A glutamine in a short loop between two strands marks the site on this target, a DUF6916 domain-containing protein from Tistrella. The binder is an antibody Fv, and both of its chains reach that glutamine. All structures and outcomes here are computed, so statements about binding describe predicted interfaces and rest on no experiment.

Target: MFENFTFETFAPHVGTEFHVRLPQGNLPLTLVSAQPGIQAMLTGQRRLGFSLIFRGPPQIYLPANSYDIAHPRLGLLKMMFICPVIAPVDPSTGRPAPGNHYEAIFN

Starting design: VH: QVQLQESGPGLVKPSQTLSLTCSFSGFSLEEDFPGIGWIRQPSGKGLEWLAHIDAFDETNYNPSLKSRLTISKDTSKNQVSLKITSVTAADTAVYFCARVASSPWALDSWGQGTLVTVSS VL: DIQMTQSTSSLSASVGDRVTITCRASQSIGTILNWYQQKPGKAVKLLIYWASKLQSGVPSRFSGSGSGTDYTLTISSLQQEDFATYFCQQSLSVPLTFGQGTKLEIK

This is the structural model for those sequences.
């Protein structure tokens, strides 16, 4: 599954909801950025590294783990590892963006 | 008003199949939430989660019991059933059904429970 | 499996006391933790979800905290009706697991 994913797989879906599958319900996360890795940007290689940042509700904190994550266009993405990260600064307020943020790194 | 009621046989002989029914009102499993879960409690002991089923027919089972459990729903009757095969004395417990809320991901309404005794 | 441990099986207290009940997860579960109250002959009642959010209809003297492996349920001023058994429960992963329970008894 992971080896077929590229930056171009996710880039069109920035701003859309992904759903983390938990046993008793789904957590909506918004994909807020997709960034190619430095080597991918320099070489133009689609398979080389990239990262995704997701935003979730502030009252719910997911520990670092692998999750099954669903998306209407991409289907079920099994065992995606995401890790809590420091919220990016909101340029309009100068403060951390609201919500809990998570990063997925693909190499 | 959300209400759940368990019904079962009361007494079951070893090696038989235990069948339980949860009848509920005040919500429907045809909607995009909630689900129904089953929990049991042996006398004087803690709570053990058994299974749940949601509005999308997604099922989850306690892996330690999975080979013996079947959960199913009948949305036209507002009922969810649990079957436990090959019962032993260790299956003697009070059995609860509960609504599984997709937000807040908790068992937010429980039935009163029904005692099932496995005895020869 | 994620083990949930309530190290105190029973706790004695008087009306008006501040009571704290603890729960530990064998691994991080973030805020994906619930608290329940059980009294003999009554349906089990959800008190707290997402570690700290109060369920509708639950008195404000109840509160919860924690976001890693250590969680607490606090009753700020114990009332006669609060004598019961309290269970924590993780809902991050299957099997969903409960703590062993803490019985709160009148002193």
């Amino acid at each position: 599954m992971f080896e077929n994913f590229t930056f171009e797989t996710f880039a069109p879906h920035v701003g859309t909801e992904f759903h983390v599958r938990l046993p008793q319900g789904n957590l909506p996360l918004t994909l807020v950025s997709a960034q190619p890795g430095i080597q991918a940007m320099l070489t133009g290689q689609r398979r080389l590294g990239f990262s995704l940042i997701f935003r979730g509700p502030p009252q719910i904190y997911l520990p670092a783990n692998s999750y099954d994550i669903a998306h209407p266009r991409l289907g079920l993405l099994k065992m995606m590892f995401i890790c809590p990260v420091i919220a990016p600064v909101d340029p309009s307020t100068g403060r951390p963006a609201p919500g809990n943020h998570y990063e997925a790194i693909f190499n | 008003q959300v209400q759940l009621q368990e019904s079962g046989p009361g007494l079951v002989k070893p090696s038989q199949t235990l069948s339980l029914t949860c009848s509920f009102s005040g919500f429907s499993l045809e909607e995009d939430f909630p689900g129904i879960g089953w929990i049991r409690q042996p006398s004087g002991k803690g709570l053990e989660w058994l299974a749940h089923i949601d509005a999308f027919d997604e099922t989850n089972y306690n892996p330690s019991l999975k080979s013996r459990l079947t959960i199913s729903k009948d949305t036209s009757k507002n009922q969810v059933s649990l079957k436990i095969t090959s019962v032993t004395a260790a299956d003697t417990a009070v059995y609860f059904c509960a609504r599984v809320a997709s937000s807040p991901w908790a068992l937010d309404s429980w039935g009163q429970g029904t005692l099932v005794t496995v005895s020869s | 499996d994620i083990q949930m441990t309530q190290s105190t099986s029973s706790l004695s207290a008087s009306v008006g006391d501040r009571v704290t009940i603890t729960c530990r997860a064998s691994q991080s579960i973030g805020t994906i933790l619930n608290w329940y109250q059980q009294k003999p002959g009554k349906a089990v009642k959800l008190l707290i979800y997402w570690a700290s959010k109060l369920q509708s209809g639950v008195p404000s003297r109840f509160s919860g905290s924690g976001s890693g492996t250590d969680y607490t349920l606090t009753i700020s001023s114990l009332q006669q009706e609060d004598f019961a058994t309290y269970f924590c429960q993780q809902s991050l992963s299957v099997p969903l697991t409960f703590g062993q329970g803490t019985k709160l008894e009148i002193k």

Numbering is sequential along each chain. Binder residues are marked heavy or light, and unmarked residues belong to the target.

At the start, heavy H52, heavy V100, heavy W105 and light L96 surround the glutamine, Q24, while heavy E58 forms a salt bridge with R21. The light chain also covers P23 and a second loop, Q59 to P63. Each trial mutates the working design, the best variant so far, and is compared with it.

Trial 1 makes heavy P104T, replacing a CDR-H3 proline that has no stable contact with the target. Predicted affinity increases greatly, and the variant becomes the working design. The threonine makes no stable contact either, but the backbone of neighbouring heavy W105 gains a hydrogen bond to Q24. Removing the proline's constraint probably lets the loop settle into a better shape.

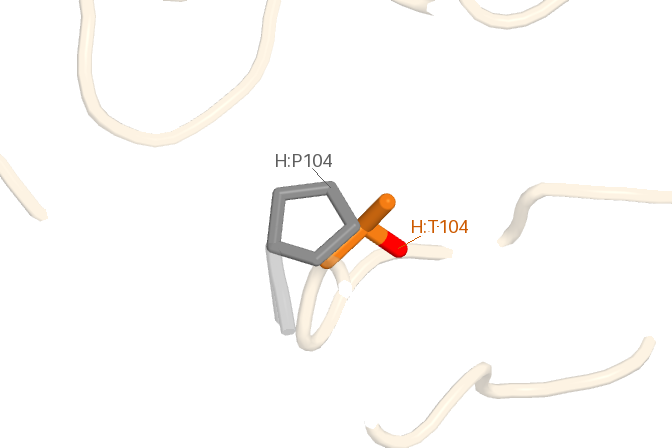
Heavy P104T, with the old side chain gray and the new one orange; target residues, blue in close-ups, are too distant to appear here. These views use one predicted model apiece and draw its polar contacts as dashes; the discussion ignores those that don't recur across predictions.

Trial 2 tests light G30D, at a CDR-L1 glycine that grazes Y61 and P63. The modelled interaction gets weaker. The aspartate finds no lasting partner, and the binder shifts, losing the heavy W105 bond to Q24 and bringing heavy D32 near the like-charged E17. The loop may need glycine's small size or backbone freedom.

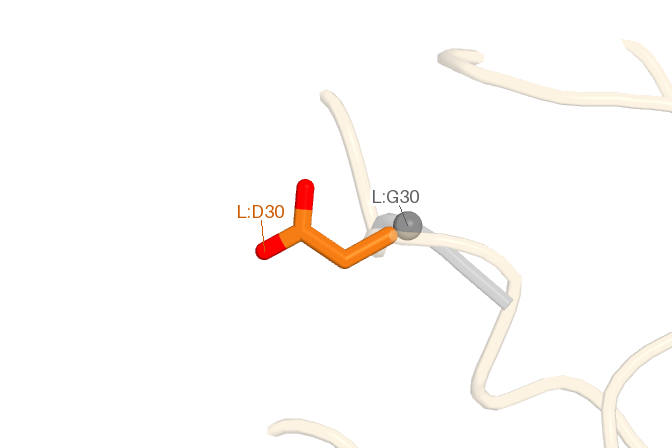
Light G30D, with the old binder overlaid on the new pose and no target residue near enough to draw.

In trial 3, light W50M replaces the CDR-L2 tryptophan lying against Q59 and I60. The mutation is computed to be highly unfavorable. No reliable pose emerges, so the new contacts are unknown, but a flexible methionine plausibly cannot supply the broad, flat surface of the indole ring.

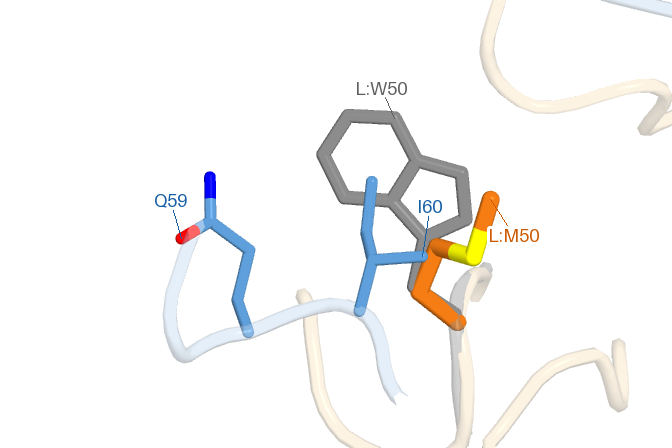
Light W50M, laid onto the earlier pose beside Q59 and I60.

Trial 4, light L92Y, changes the CDR-L3 leucine resting on P63. Predicted affinity decreases sharply. In a shifted pose, the tyrosine's backbone bonds to Q24, while heavy W105 loses its bond to Q24 and light T31 its backbone pairing with Y61. The ring may be too large for the space beside P63.

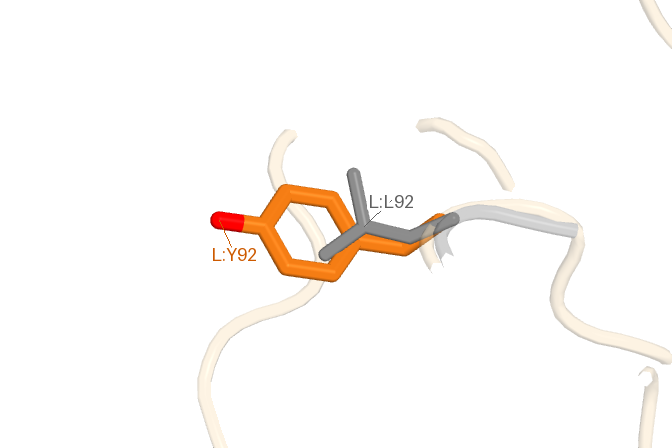
Light L92Y, with the old binder overlaid on the new pose and no target residue within drawing range.

Trial 5 combines light I32Y + light L92M, at residues that contact L62 and P63, respectively. The modelled interaction gets much weaker, and the binder cannot be placed with confidence. Crowding of this hydrophobic patch is a possible cause, although the two effects cannot be separated.

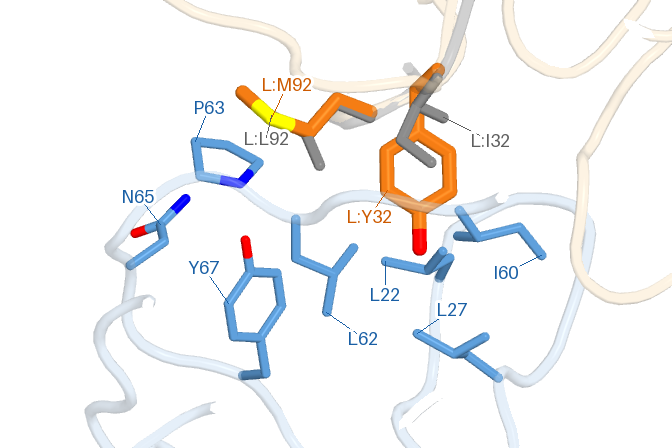
Light I32Y + light L92M on the earlier pose, with target residues including L22, L62 and P63.

Trial 6 introduces light L92V, shortening the leucine that meets P63. This is computed to be unfavorable. Valine still touches P63, so the contacts alone do not explain the result. Taken with the tyrosine variant, it suggests that leucine's length and shape fit better than either a smaller or a bulkier side chain.

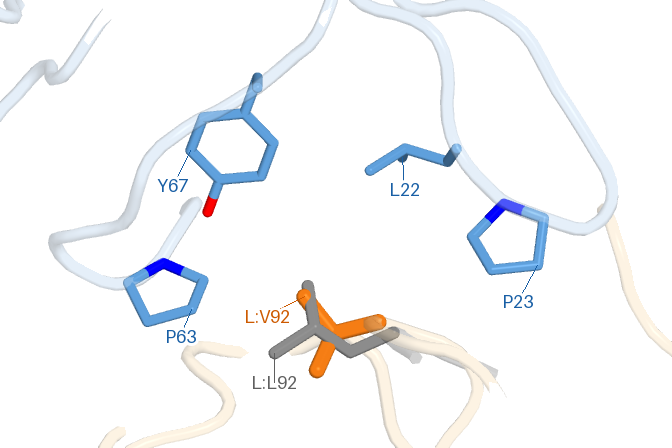
Light L92V among L22, P23, P63 and Y67.

Trial 7 makes light G30M + light T31M. The glycine skims Y61 and P63, while the threonine lies against Y61 and bonds to its backbone through both side chain and main chain. A large decrease in predicted affinity follows. Neither methionine holds a contact, and the pose moves, costing heavy-chain contacts with Q24 and N26. Loss of the threonine's bonds may contribute, as may added bulk at the glycine.

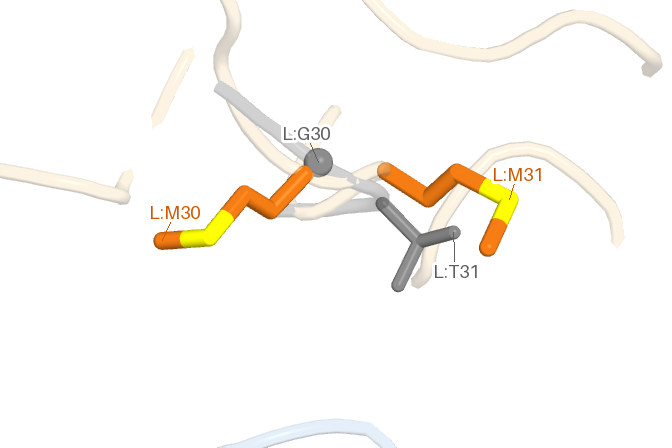
Light G30M + light T31M, with the old binder overlaid on the new pose and no target residue close enough to show.

Trial 8 pairs heavy V100N + light S93F, where the valine packs against Q24 and the serine brushes P23. The modelled interaction weakens. The asparagine keeps the packing and bonds to the backbone of Q24, and the phenylalanine reaches N65, but heavy W105 loses its bond to Q24. The new contacts may not repay that loss, and neither mutation can be blamed alone.

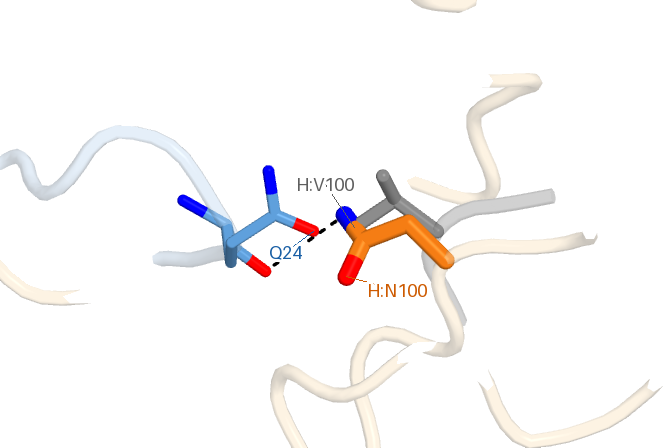
Heavy V100N next to Q24.

In trial 9, light I29T + light T31I alters an isoleucine at the fringe of Y61 and P63 and the threonine bonded to Y61. The pair is computed to be strongly unfavorable and yields no trustworthy pose. Isoleucine lacks the hydroxyl that light T31 offers the target backbone, and replacing light I29 could also unsettle the loop.

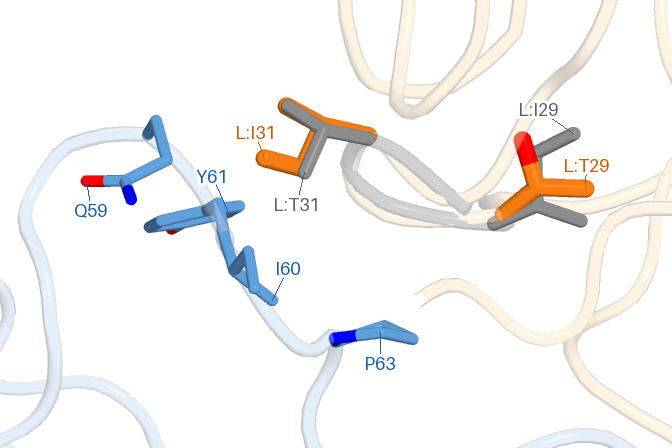
Light I29T + light T31I on the earlier pose, with Q59, I60, Y61 and P63.

Trial 10 tests heavy V100Y + light I32V, at residues packed against Q24 and L62, respectively. Predicted affinity decreases. The tyrosine contacts Q24 and bonds to its backbone, but the new valine only grazes Q59 and I60. The shifted pose lacks the bonds from heavy W105 to Q24 and from light T31 to Y61, which probably outweigh the gain.

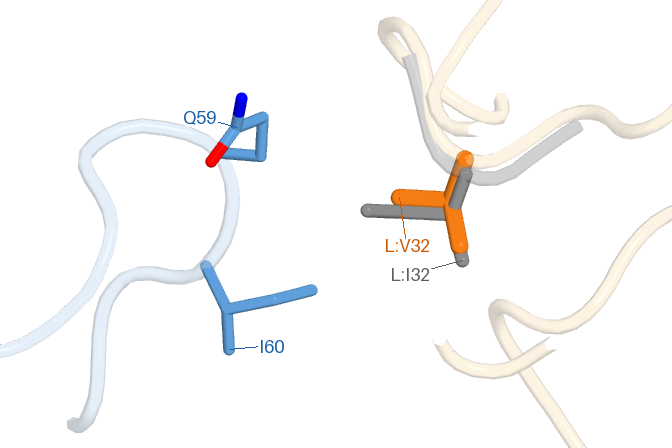
Light I32V near Q59 and I60, with the old binder overlaid on the new pose.

Trial 11, heavy E58F + light T31D, replaces the glutamate paired with R21 and the threonine that holds Y61. The combination is computed to be unfavorable. The phenylalanine lies against R21 without a charge to pair, the aspartate has no stable partner, and the binder shifts, losing contacts with Q24 and L62. Either mutation could be responsible.

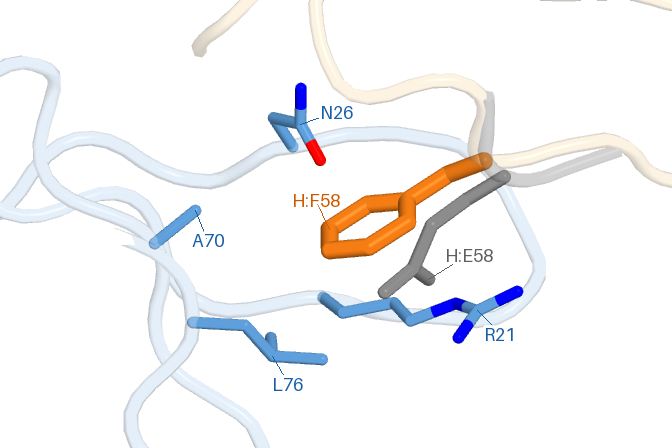
Heavy E58F with R21, N26, A70 and L76, the old binder overlaid on the new pose.

Trial 12 makes light L96F, at a CDR-L3 leucine touching both P23 and Q24. The modelled interaction becomes far weaker. With no dependable pose, the reason can only be inferred: a rigid ring may leave too little room for the tip of the target loop.

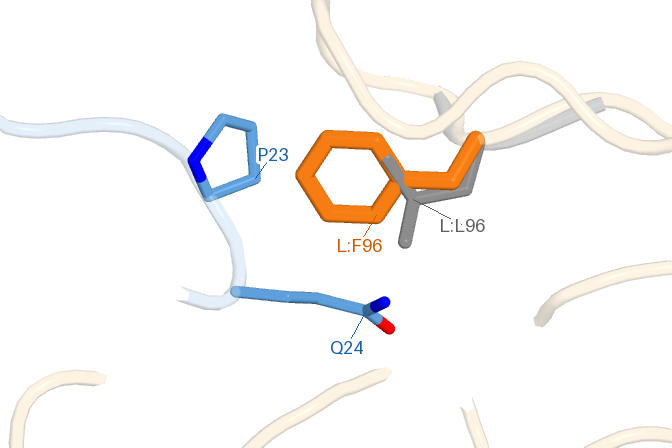
Light L96F, laid onto the earlier pose beside P23 and Q24.

Trial 13 combines heavy L107N + light Q89N. The leucine only brushes Q24, and the glutamine has no stable target contact. Predicted affinity increases, and both mutations join the working design. Neither asparagine touches the target more than its predecessor, but heavy H52 recovers the packing against Q24 seen at the start. The benefit is probably indirect, perhaps a reshaping of the cleft between the chains, and cannot be assigned to one mutation.

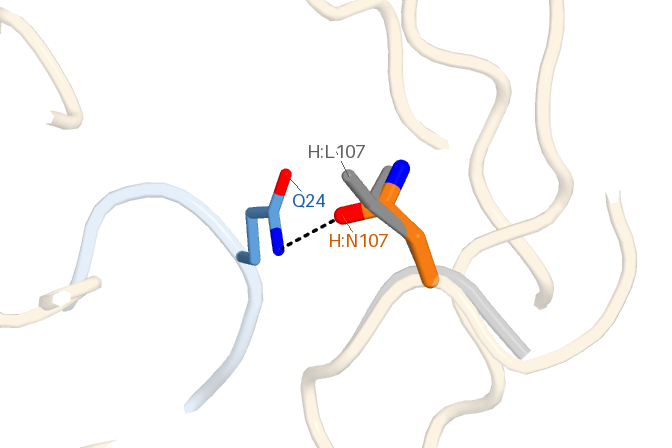
Heavy L107N near Q24.

In trial 14, light I32L exchanges the isoleucine against L62 for its isomer. Predicted affinity is essentially unchanged, and the working design keeps isoleucine. The leucine meets L22 instead, apparently trading one hydrophobic contact for another of similar worth.

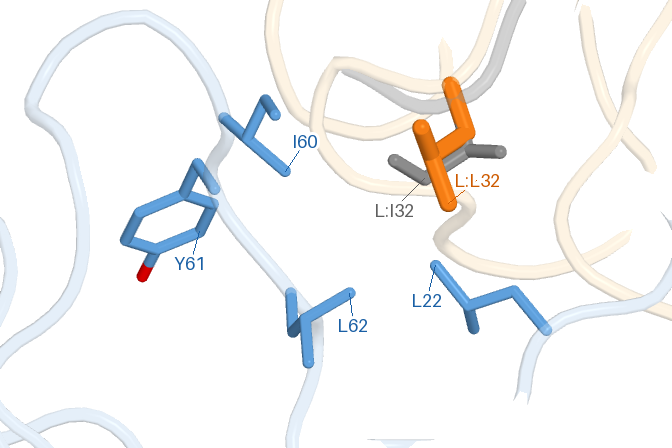
Light I32L among L22, I60, Y61 and L62.

Trial 15 tests light S91G + light S93R. Both serines skim P23, and the first also skims Q24. The modelled interaction stays about as strong, so the pair is not carried forward. The glycine grazes L22 and P23, while the arginine bonds to N65 and the backbone of S66 and lies against Y67. These added contacts bring no clear benefit, perhaps because ordering a long, charged side chain has its own cost.

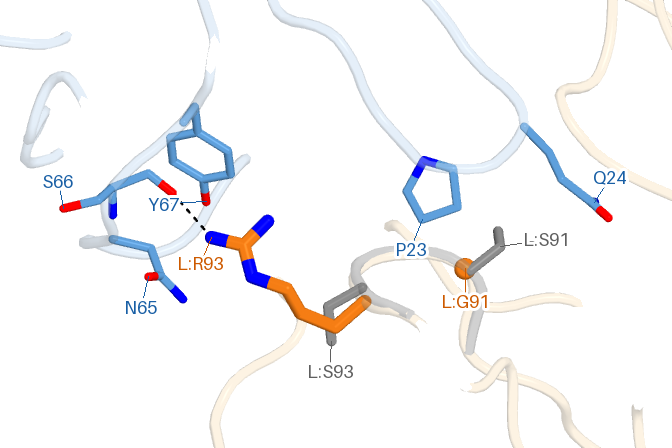
Light S91G + light S93R with P23, Q24, N65, S66 and Y67.

The best design overall carries heavy P104T + heavy L107N + light Q89N. Its modelled interface is confident, and its predicted affinity is far higher than that of the start.

Final design: VH: QVQLQESGPGLVKPSQTLSLTCSFSGFSLEEDFPGIGWIRQPSGKGLEWLAHIDAFDETNYNPSLKSRLTISKDTSKNQVSLKITSVTAADTAVYFCARVASSTWANDSWGQGTLVTVSS VL: DIQMTQSTSSLSASVGDRVTITCRASQSIGTILNWYQQKPGKAVKLLIYWASKLQSGVPSRFSGSGSGTDYTLTISSLQQEDFATYFCNQSLSVPLTFGQGTKLEIK

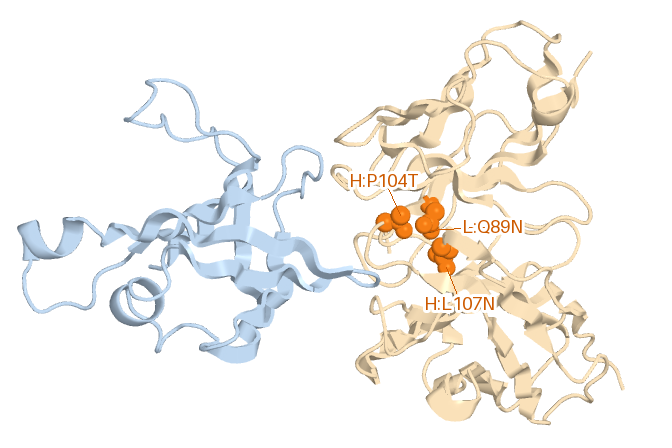
The final complex, with the target pale blue, the binder pale orange and the side chains that differ from the start as orange spheres.

The predictions favor a binder that holds both target loops at once. At the first, the large aromatic heavy W105 spans L22 and Q24 to L27, reaches across to I60, and bonds to Q24 through its backbone. Heavy H52 bonds to the backbone of P23, and the compact aliphatic residues heavy V100, light V94 and light L96 enclose the loop tip. At the second, the models favor a broad ring at light W50, a small hydroxyl-bearing residue at light T31, isoleucine or leucine at light position 32, and leucine at light position 92. The starting salt bridge to R21 is absent from the final interface.

The predicted gains come from small polar residues with little or no target contact, at heavy position 104 and jointly at heavy 107 and light 89, which seem to improve how other residues hold Q24. The predictions argue against aromatic rings at light positions 92 and 96, against long or charged replacements for light G30 and light T31, and against adding contacts at the expense of the existing hydrogen bonds to Q24 and Y61.